The target is a STAS domain-containing protein from Streptomyces: MTVVGEIEWTTTGPLTSALLDGADHTTVTLDLRDLVWADSSLLHVLMNAQRHLRHRNTALILRGPLQPVLERLFTITGTHSYFTFHNVTPED

The starting design is an 89-residue minibinder: SKYKAVKKFIEIMLKLGRKSKKARRLIRKDGKKIERLFAKLSKKKILKLAKLVAKKSGMPEMILKIVKNLLKHGDKRGAFAFLMGAAMN

Co-folded model of the target and the binder:
């Protein structure tokens, strides 16, 4: 599933619901490449979703590369290592 | 006081949850005002609010760690957004 535009604490409900609907699959992949801005509420959405999905044996995969503002959000809070990132890059 | 107004708003969100139509209406009505008041609070008072939210959470230690990191970088509005995300589940 793909997220575009901006996410803020007032608008996180639909994303939460969509992530939790992916339960009981092997993985849920969230493509963040086109997300241009988010506040810190995104972190809680992802942490909460990953916790619930793990109870259902479903892994959450975050697809990057992230735009710099999003990368900083994960780095500044020390949360990057909490998630599994899979960057789609040009061939090596 | 600024602290009491922000605390009351957060307690209402914790009680109502993200699926409440009343919570969504209150957010549209008062959310930006509460965010501005929260940003004027001291770090000490922000941490008190973070403990309130963490107490009702399934991830209390992580919530406190993330708020402390955001405050260390001077990002009070980021701390508010994170706590509101946590308060609404």
């Amino acid at each position: 599933m793909t997220v575009v535009g901006e996410i803020e604490w007032t608008t996180t409900g639909p994303l939460t619901s969509a992530l939790l609907d992916g339960a009981d699959h092997t993985t849920v992949t969230l493509d963040l490449r086109d997300l241009v801005w988010a506040d810190s509420s995104l972190l809680h959405v992802l942490m909460n979703a990953q916790r619930h999905l793990r109870h259902r044996n479903t892994a959450l995969i975050l697809r990057g590369p992230l735009q710099p503002v999003l990368e900083r959000l994960f780095t500044i809070t020390g949360t990057h290592s909490y998630f599994t990132f899979h960057n789609v890059t040009p061939e090596d | 006081s600024k602290y009491k107004a922000v605390k009351k708003f957060i307690e209402i969100m914790l009680k109502l949850g993200r699926k409440s139509k009343k919570a969504r209406r209150l957010i549209r009505k008062d959310g930006k005002k509460i965010e501005r008041l929260f940003a004027k609070l001291s770090k000490k008072k922000i941490l008190k609010l973070a403990k309130l939210v963490a107490k009702k959470s399934g991830m209390p230690e992580m919530i406190l760690k993330i708020v402390k990191n955001l405050l260390k970088h001077g990002d009070k509005r980021g701390a508010f957004a994170f706590l509101m995300g946590a308060a609404m589940n």

The target's site includes Trp9, Thr10 and Asp39 in loops, a helical stretch from Ser40 to Arg51, and a patch from Ile76 to Tyr82. The binder meets it mainly with its fourth and fifth helices. Every structure and outcome here is a computed prediction, and none comes from an assay.

## Mutant 1: M13F

Met13, in the binder's first helix, has no lasting contact with the target. Is M13F bad news for predicted binding?

No, it is neither good nor bad. Phenylalanine makes no lasting contact either, which probably explains the tie. Elsewhere, binder Phe82 loses touch with target Met47. The starting design remains the current lead.

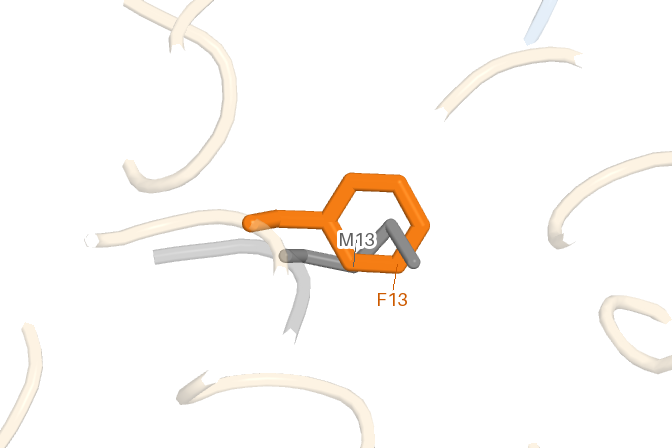
M13F, with no target residue near enough to draw; close-ups show the old side chain in gray, the new in orange and target residues in blue. Throughout, dashed lines are the polar contacts of just the one model drawn; the discussion ignores those that don't recur across predictions.

## Mutant 2: F82Y

Binder Phe82, in helix 5, lies against target Ser40, Leu43, His44 and Met47. Does F82Y impair predicted binding?

No, binding is left intact in the model. Tyrosine loses Met47, keeps the other neighbors and forms a backbone hydrogen bond to Ser40. Either aromatic ring seems to serve, and phenylalanine stays.

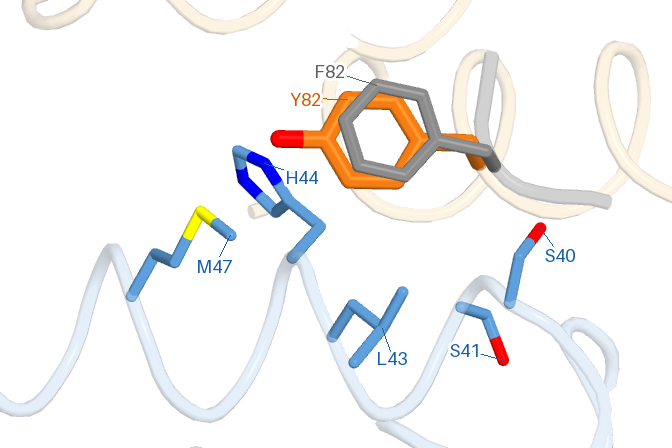
F82Y with target Ser40, Ser41, Leu43, His44 and Met47.

## Mutant 3: M88R

Binder Met88, late in helix 5, rests on target Trp9. What is the impact of M88R on binding strength?

Predicted strength is unaffected. Arginine trades that packing for a hydrogen bond to the Trp9 backbone, apparently an even exchange. The swap is not kept.

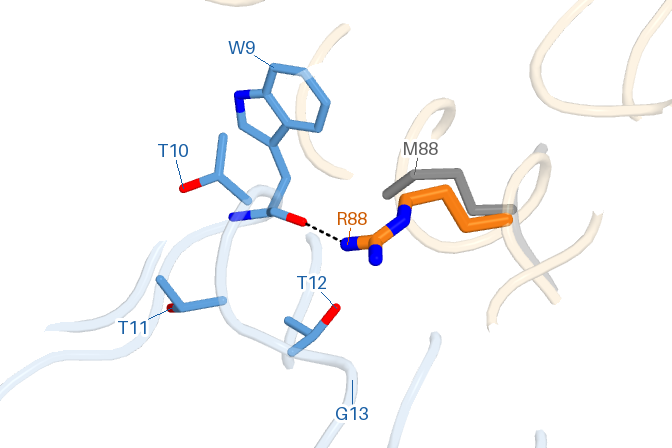
M88R with target Trp9, Thr10, Thr11, Thr12 and Gly13.

## Mutant 4: H73Y

Binder His73, in helix 4, touches target Ile76. Is H73Y bad news for the modelled binding?

No, it makes little difference. Tyrosine meets the same isoleucine and gains no other partner, so the larger ring seems to add nothing. Histidine stays.

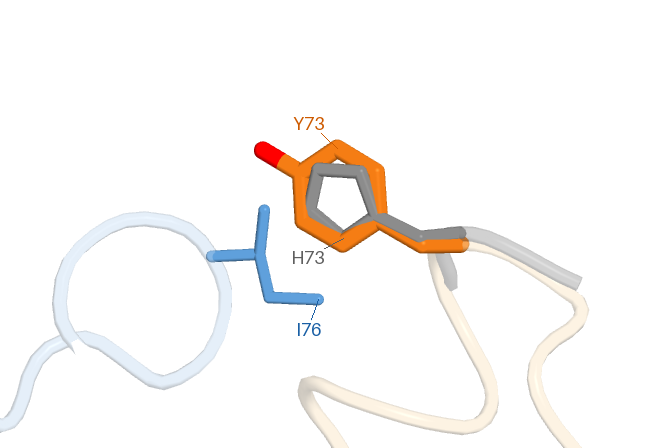
H73Y beside target Ile76.

## Mutant 5: N69Y

Binder Asn69, in helix 4, touches target Thr77 and hydrogen-bonds to its backbone. Does N69Y impair binding?

No, predicted binding holds level. Tyrosine contacts both Ile76 and Thr77, and the hydrogen bond moves to the Ile76 backbone. Binder Arg18 and Asn89 gain hydrogen bonds to target Ser17 and Thr16, while binder Leu70 and His73 lose their contacts. Gains and losses may cancel, and the current lead stands.

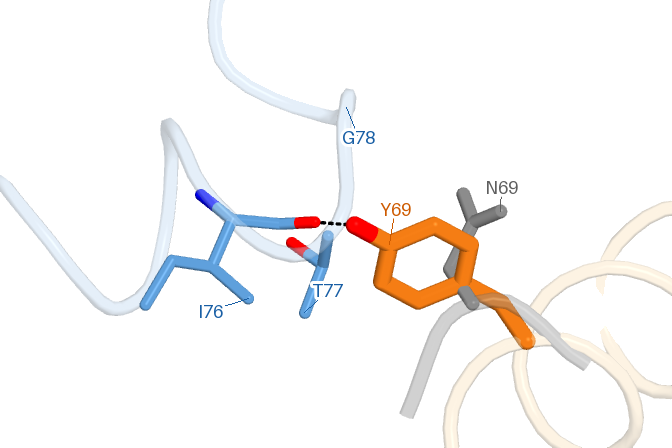
N69Y with target Ile76, Thr77 and Gly78.

## Mutant 6: I66V

Binder Ile66, in helix 4, sits against target Met47 and Thr79. How does I66V affect binding strength?

Predicted strength increases, and this mutant becomes the current lead. Valine keeps Met47 and touches Thr77 in place of Thr79. Binder Lys65 shifts its hydrogen bond from target Tyr82 to the backbone of target Gly78. Being one carbon smaller, valine may let the helix settle more comfortably while keeping the contact nonpolar.

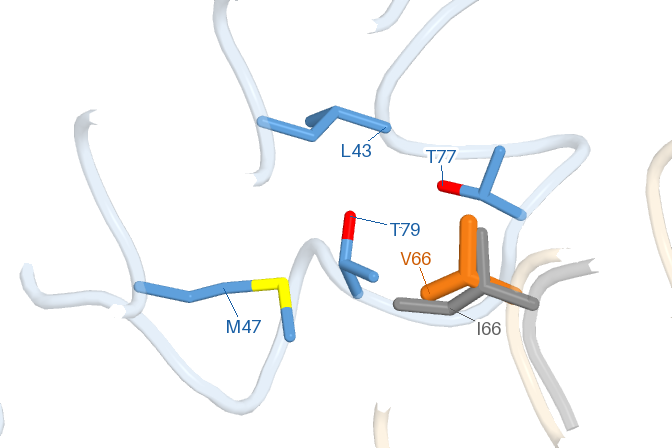
I66V with target Leu43, Met47, Thr77 and Thr79.

## Mutant 7: G85D

Binder Gly85, in helix 5, makes a backbone hydrogen bond to target His44. Is G85D bad news for binding?

No, it is very good news: predicted binding improves greatly. Aspartate hydrogen-bonds to target Thr12 and His44 and nestles against Ser41 and His44, although binder Gly78 loses its backbone bond to target Ser40. The short carboxylate probably fills a polar gap that glycine leaves empty. The current lead is now I66V+G85D.

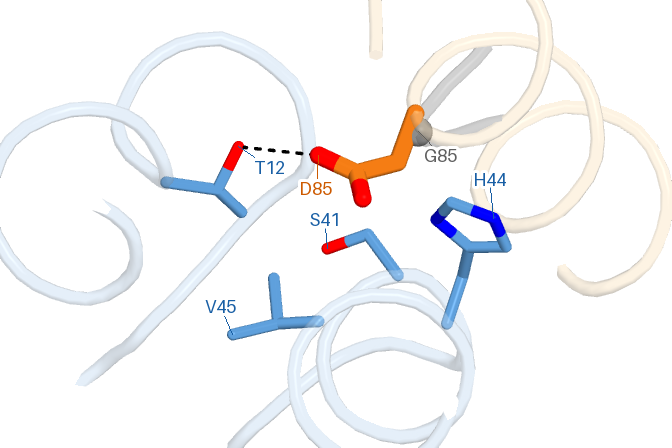
G85D with target Thr12, Ser41, His44 and Val45.

## Mutant 8: A81F

Binder Ala81, in helix 5, contacts target Trp9 and Asp39. Does A81F impair predicted binding?

Yes, binding is impaired in the model. Phenylalanine has the same two partners, and other contacts even appear, including backbone bonds from binder Gly78 and Phe82 to target Ser40. The contacts do not explain the loss, though the ring may be too bulky here. Alanine stays.

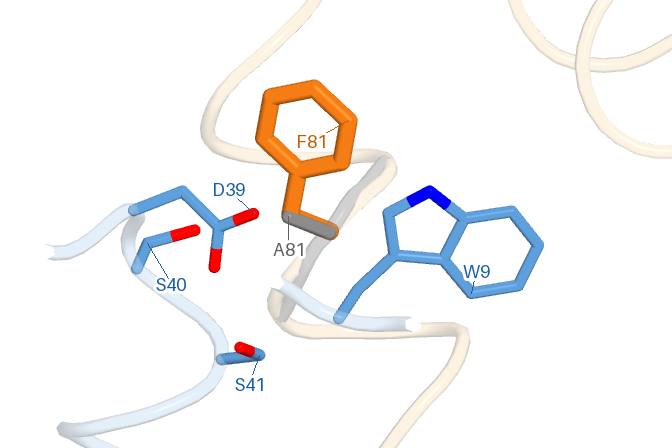
A81F with target Trp9, Asp39, Ser40 and Ser41.

## Mutant 9: F82A

Binder Phe82 still spans target Ser40, Leu43, His44 and Met47. What does F82A do to binding strength?

Predicted strength decreases, so the swap is dropped. Alanine reaches only Ser40, and binder Val66 moves from target Met47 to Leu43. A new contact between binder Ile63 and target His44 does not make up the difference. Since tyrosine is tolerated, the likely need is a large ring covering Leu43 and His44.

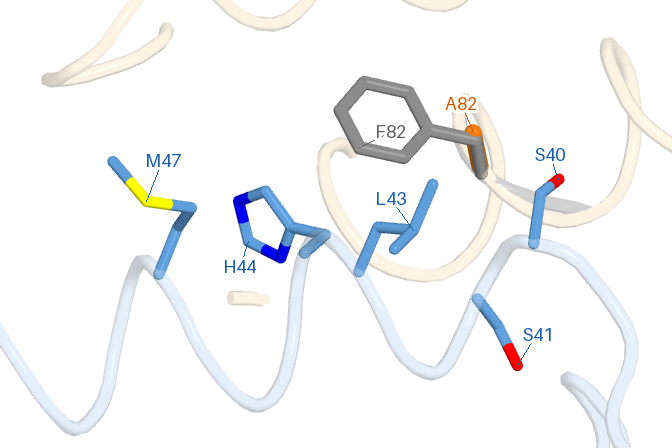
F82A with target Ser40, Ser41, Leu43, His44 and Met47.

## Mutant 10: H73T

Binder His73 leans on target Ile76. Is H73T bad news for predicted binding?

No, it is neither good nor bad. Threonine only grazes Ile76, which suggests this contact contributes little. The current lead is unchanged.

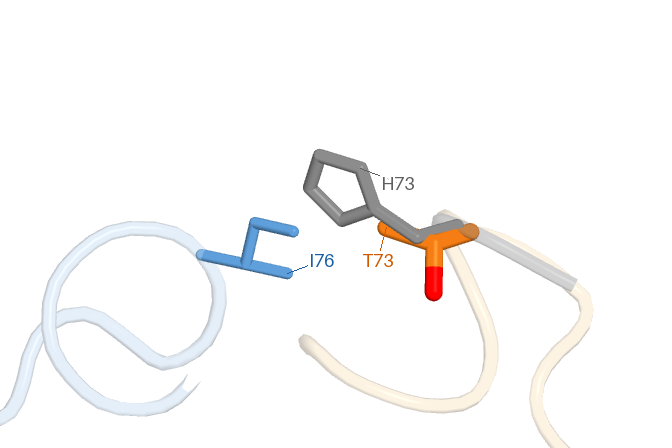
H73T beside target Ile76.

## Mutant 11: F80V

Binder Phe80, in helix 5, rests against target Trp9. Does F80V impair binding?

Yes, predicted binding suffers. Valine makes no lasting target contact, binder Ala81 also loses Trp9, and binder Ile27 loses target Thr10. New polar links, including a salt bridge from binder Lys32 to target Glu8, do not compensate. Valine is probably too short to maintain the nonpolar cluster around the tryptophan, so phenylalanine stays.

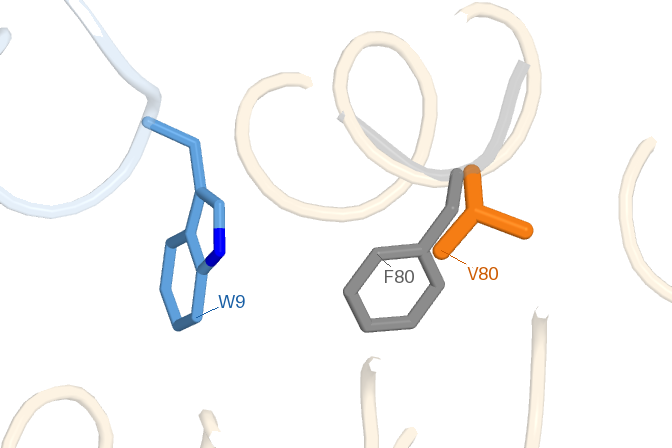
F80V beside target Trp9.

## Mutant 12: A86E

Binder Ala86, in helix 5, touches target His44. What is the impact of A86E on binding strength?

Computed strength is unaffected. Glutamate keeps the contact and adds a hydrogen bond to His44, and binder Asn89 gains one to target Asn48. With binder Asp85 already engaging the histidine, a second acid may have little to offer. The swap is left behind.

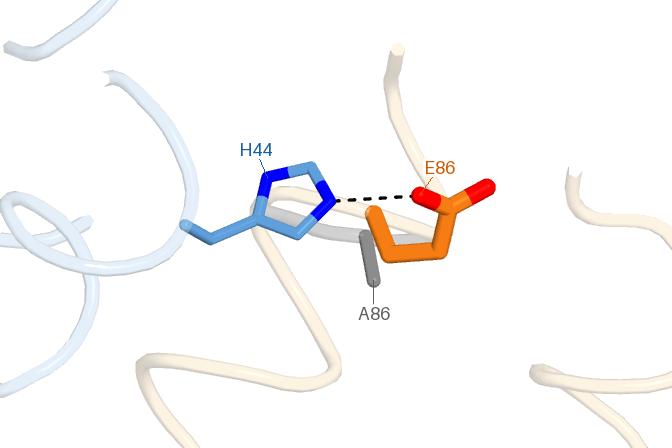
A86E beside target His44.

## Mutant 13: M59R

Binder Met59, in a loop, lies against target Met47 and Asn48. Is M59R bad news for binding?

Yes, the prediction worsens. Arginine hydrogen-bonds to the Met47 backbone but gives up the old packing and lies against target Arg51. Binder Val66 loses Met47 too. Repulsion between positive charges and poorer cover of Met47 are plausible causes. Methionine stays.

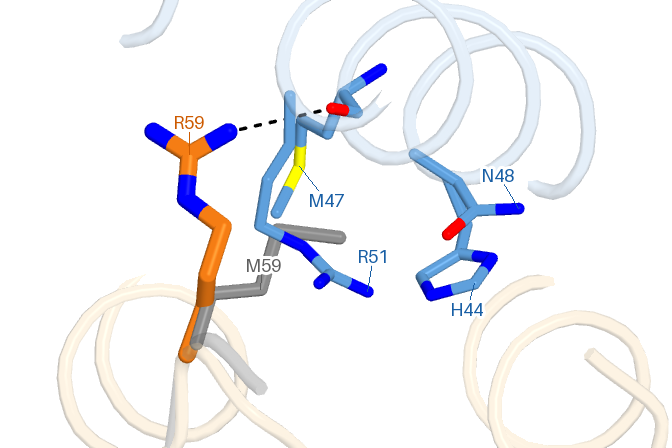
M59R with target His44, Met47, Asn48 and Arg51.

## Mutant 14: F80Y

Binder Phe80 is one of several residues around target Trp9. Does F80Y impair predicted binding?

Yes, the modelled binding is weaker, and the swap is dropped. Tyrosine still touches Trp9, so the contacts give no explanation. Its hydroxyl may be poorly accommodated; together with the valine result, this suggests a preference for a large, wholly nonpolar side chain.

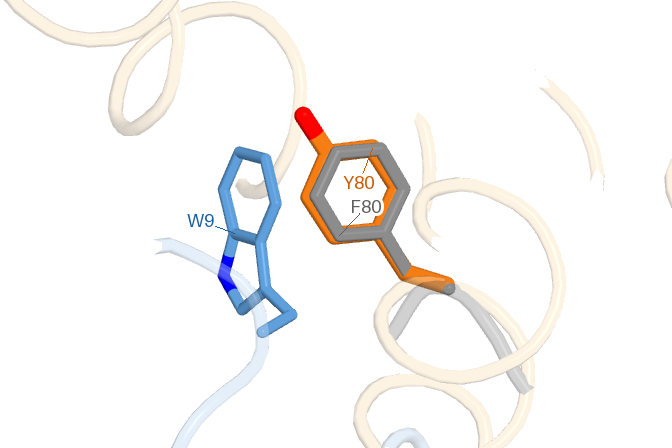
F80Y beside target Trp9.

## Mutant 15: H73Y

Binder His73 still touches target Ile76. How does H73Y affect binding strength on the I66V+G85D background?

Predicted strength is again unaffected, and histidine stays. Tyrosine keeps the Ile76 contact. Histidine, tyrosine and threonine all perform alike, suggesting a permissive position.

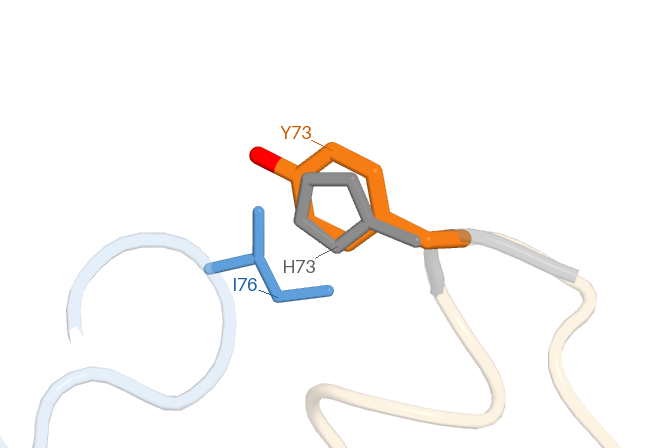
H73Y on the current lead, beside target Ile76.

## Mutant 16: G58D

Binder Gly58, in a loop, makes a backbone hydrogen bond to target Arg51. Is G58D bad news for predicted binding?

No, it is neutral. Aspartate touches Arg51, but the backbone bond goes and no salt bridge forms. Opposite charges nearby are apparently not enough, and glycine stays.

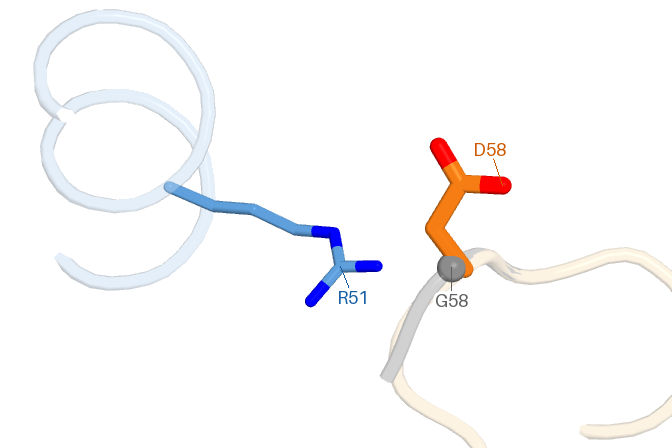
G58D beside target Arg51.

## Mutant 17: D85Q

Binder Asp85 hydrogen-bonds to target Thr12 and His44 and sits against Ser41. Does D85Q impair binding?

Yes, it is predicted to. Glutamine keeps the Thr12 bond and touches Thr12, Ser41, His44 and Val45, but loses the hydrogen bond to His44. Aspartate's shorter reach or negative charge probably suits the histidine better, though this swap cannot separate the two. Aspartate stays.

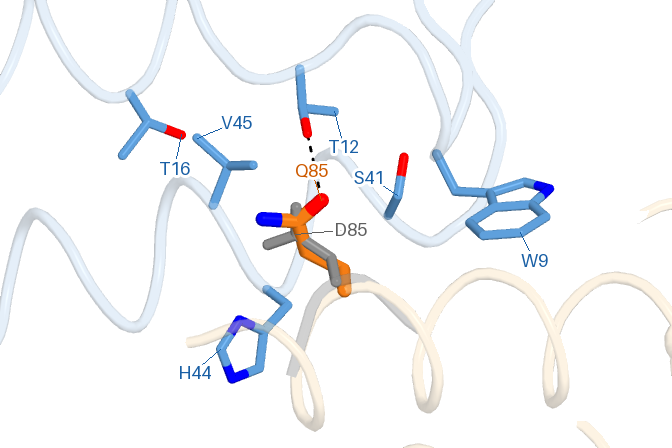
D85Q with target Trp9, Thr12, Thr16, Ser41, His44 and Val45.

## Mutant 18: G78S

Binder Gly78, in helix 5, only brushes target Ser40. What does G78S do to binding strength?

Predicted strength decreases. The serine and binder Phe82 both form backbone hydrogen bonds to Ser40, so the contacts do not account for the decline. There may be little room for a side chain here, and glycine stays.

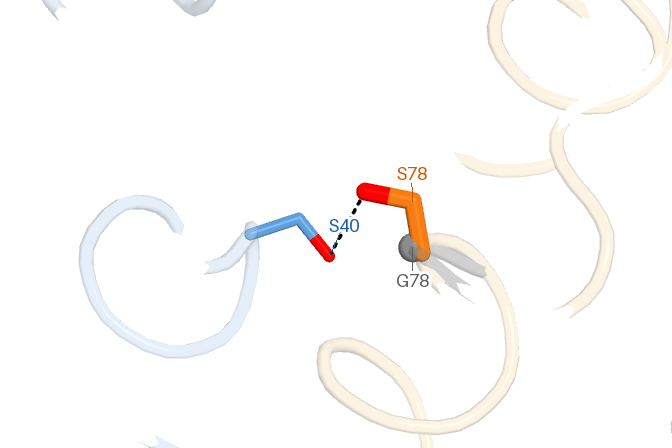
G78S beside target Ser40.

## Mutant 19: K65H

Binder Lys65, in helix 4, touches target Gly78 and hydrogen-bonds to its backbone. Is K65H bad news for predicted binding?

No, it is neither good nor bad. Histidine bonds to the backbone of target Thr77 instead, apparently an equivalent link. The swap is not kept.

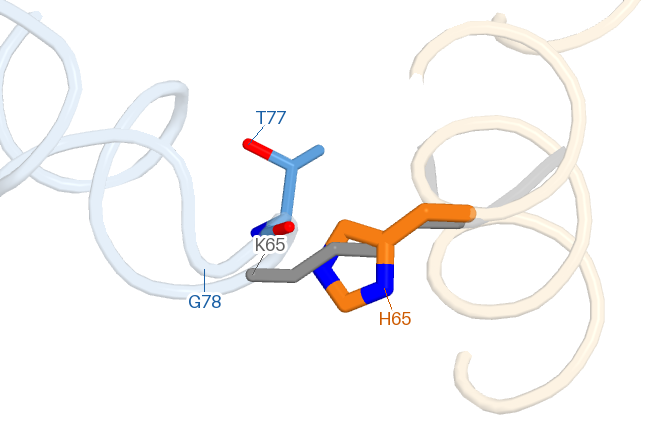
K65H with target Thr77 and Gly78.

## What the target wants

The best design is I66V+G85D, predicted to bind far better than the start, with a confidently modelled interface: SKYKAVKKFIEIMLKLGRKSKKARRLIRKDGKKIERLFAKLSKKKILKLAKLVAKKSGMPEMILKVVKNLLKHGDKRGAFAFLMDAAMN

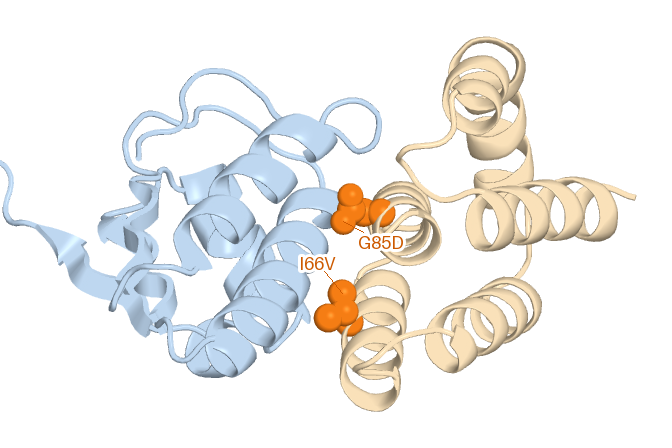
The final complex, with the target in pale blue, the binder in pale orange and the side chains of I66V and G85D as orange spheres.

The predictions favor a short acid at binder position 85, bridging target Thr12 and His44. Around it they favor well-fitted packing: an aromatic ring at binder position 82 over target Leu43 and His44, phenylalanine at 80 against target Trp9, and valine at 66 and methionine at 59 against target Met47. Binder positions 78 and 81 do best small, while 13, 58, 65, 69, 73, 86 and 88 tolerate the swaps tried.

They disfavor a positive charge at binder position 59 beside target Arg51, bulk at 81, serine at 78, glutamine in place of aspartate at 85, loss of the ring at 80 or 82, and a hydroxyl on the ring at 80. An extra hydrogen bond does not by itself promise stronger predicted binding.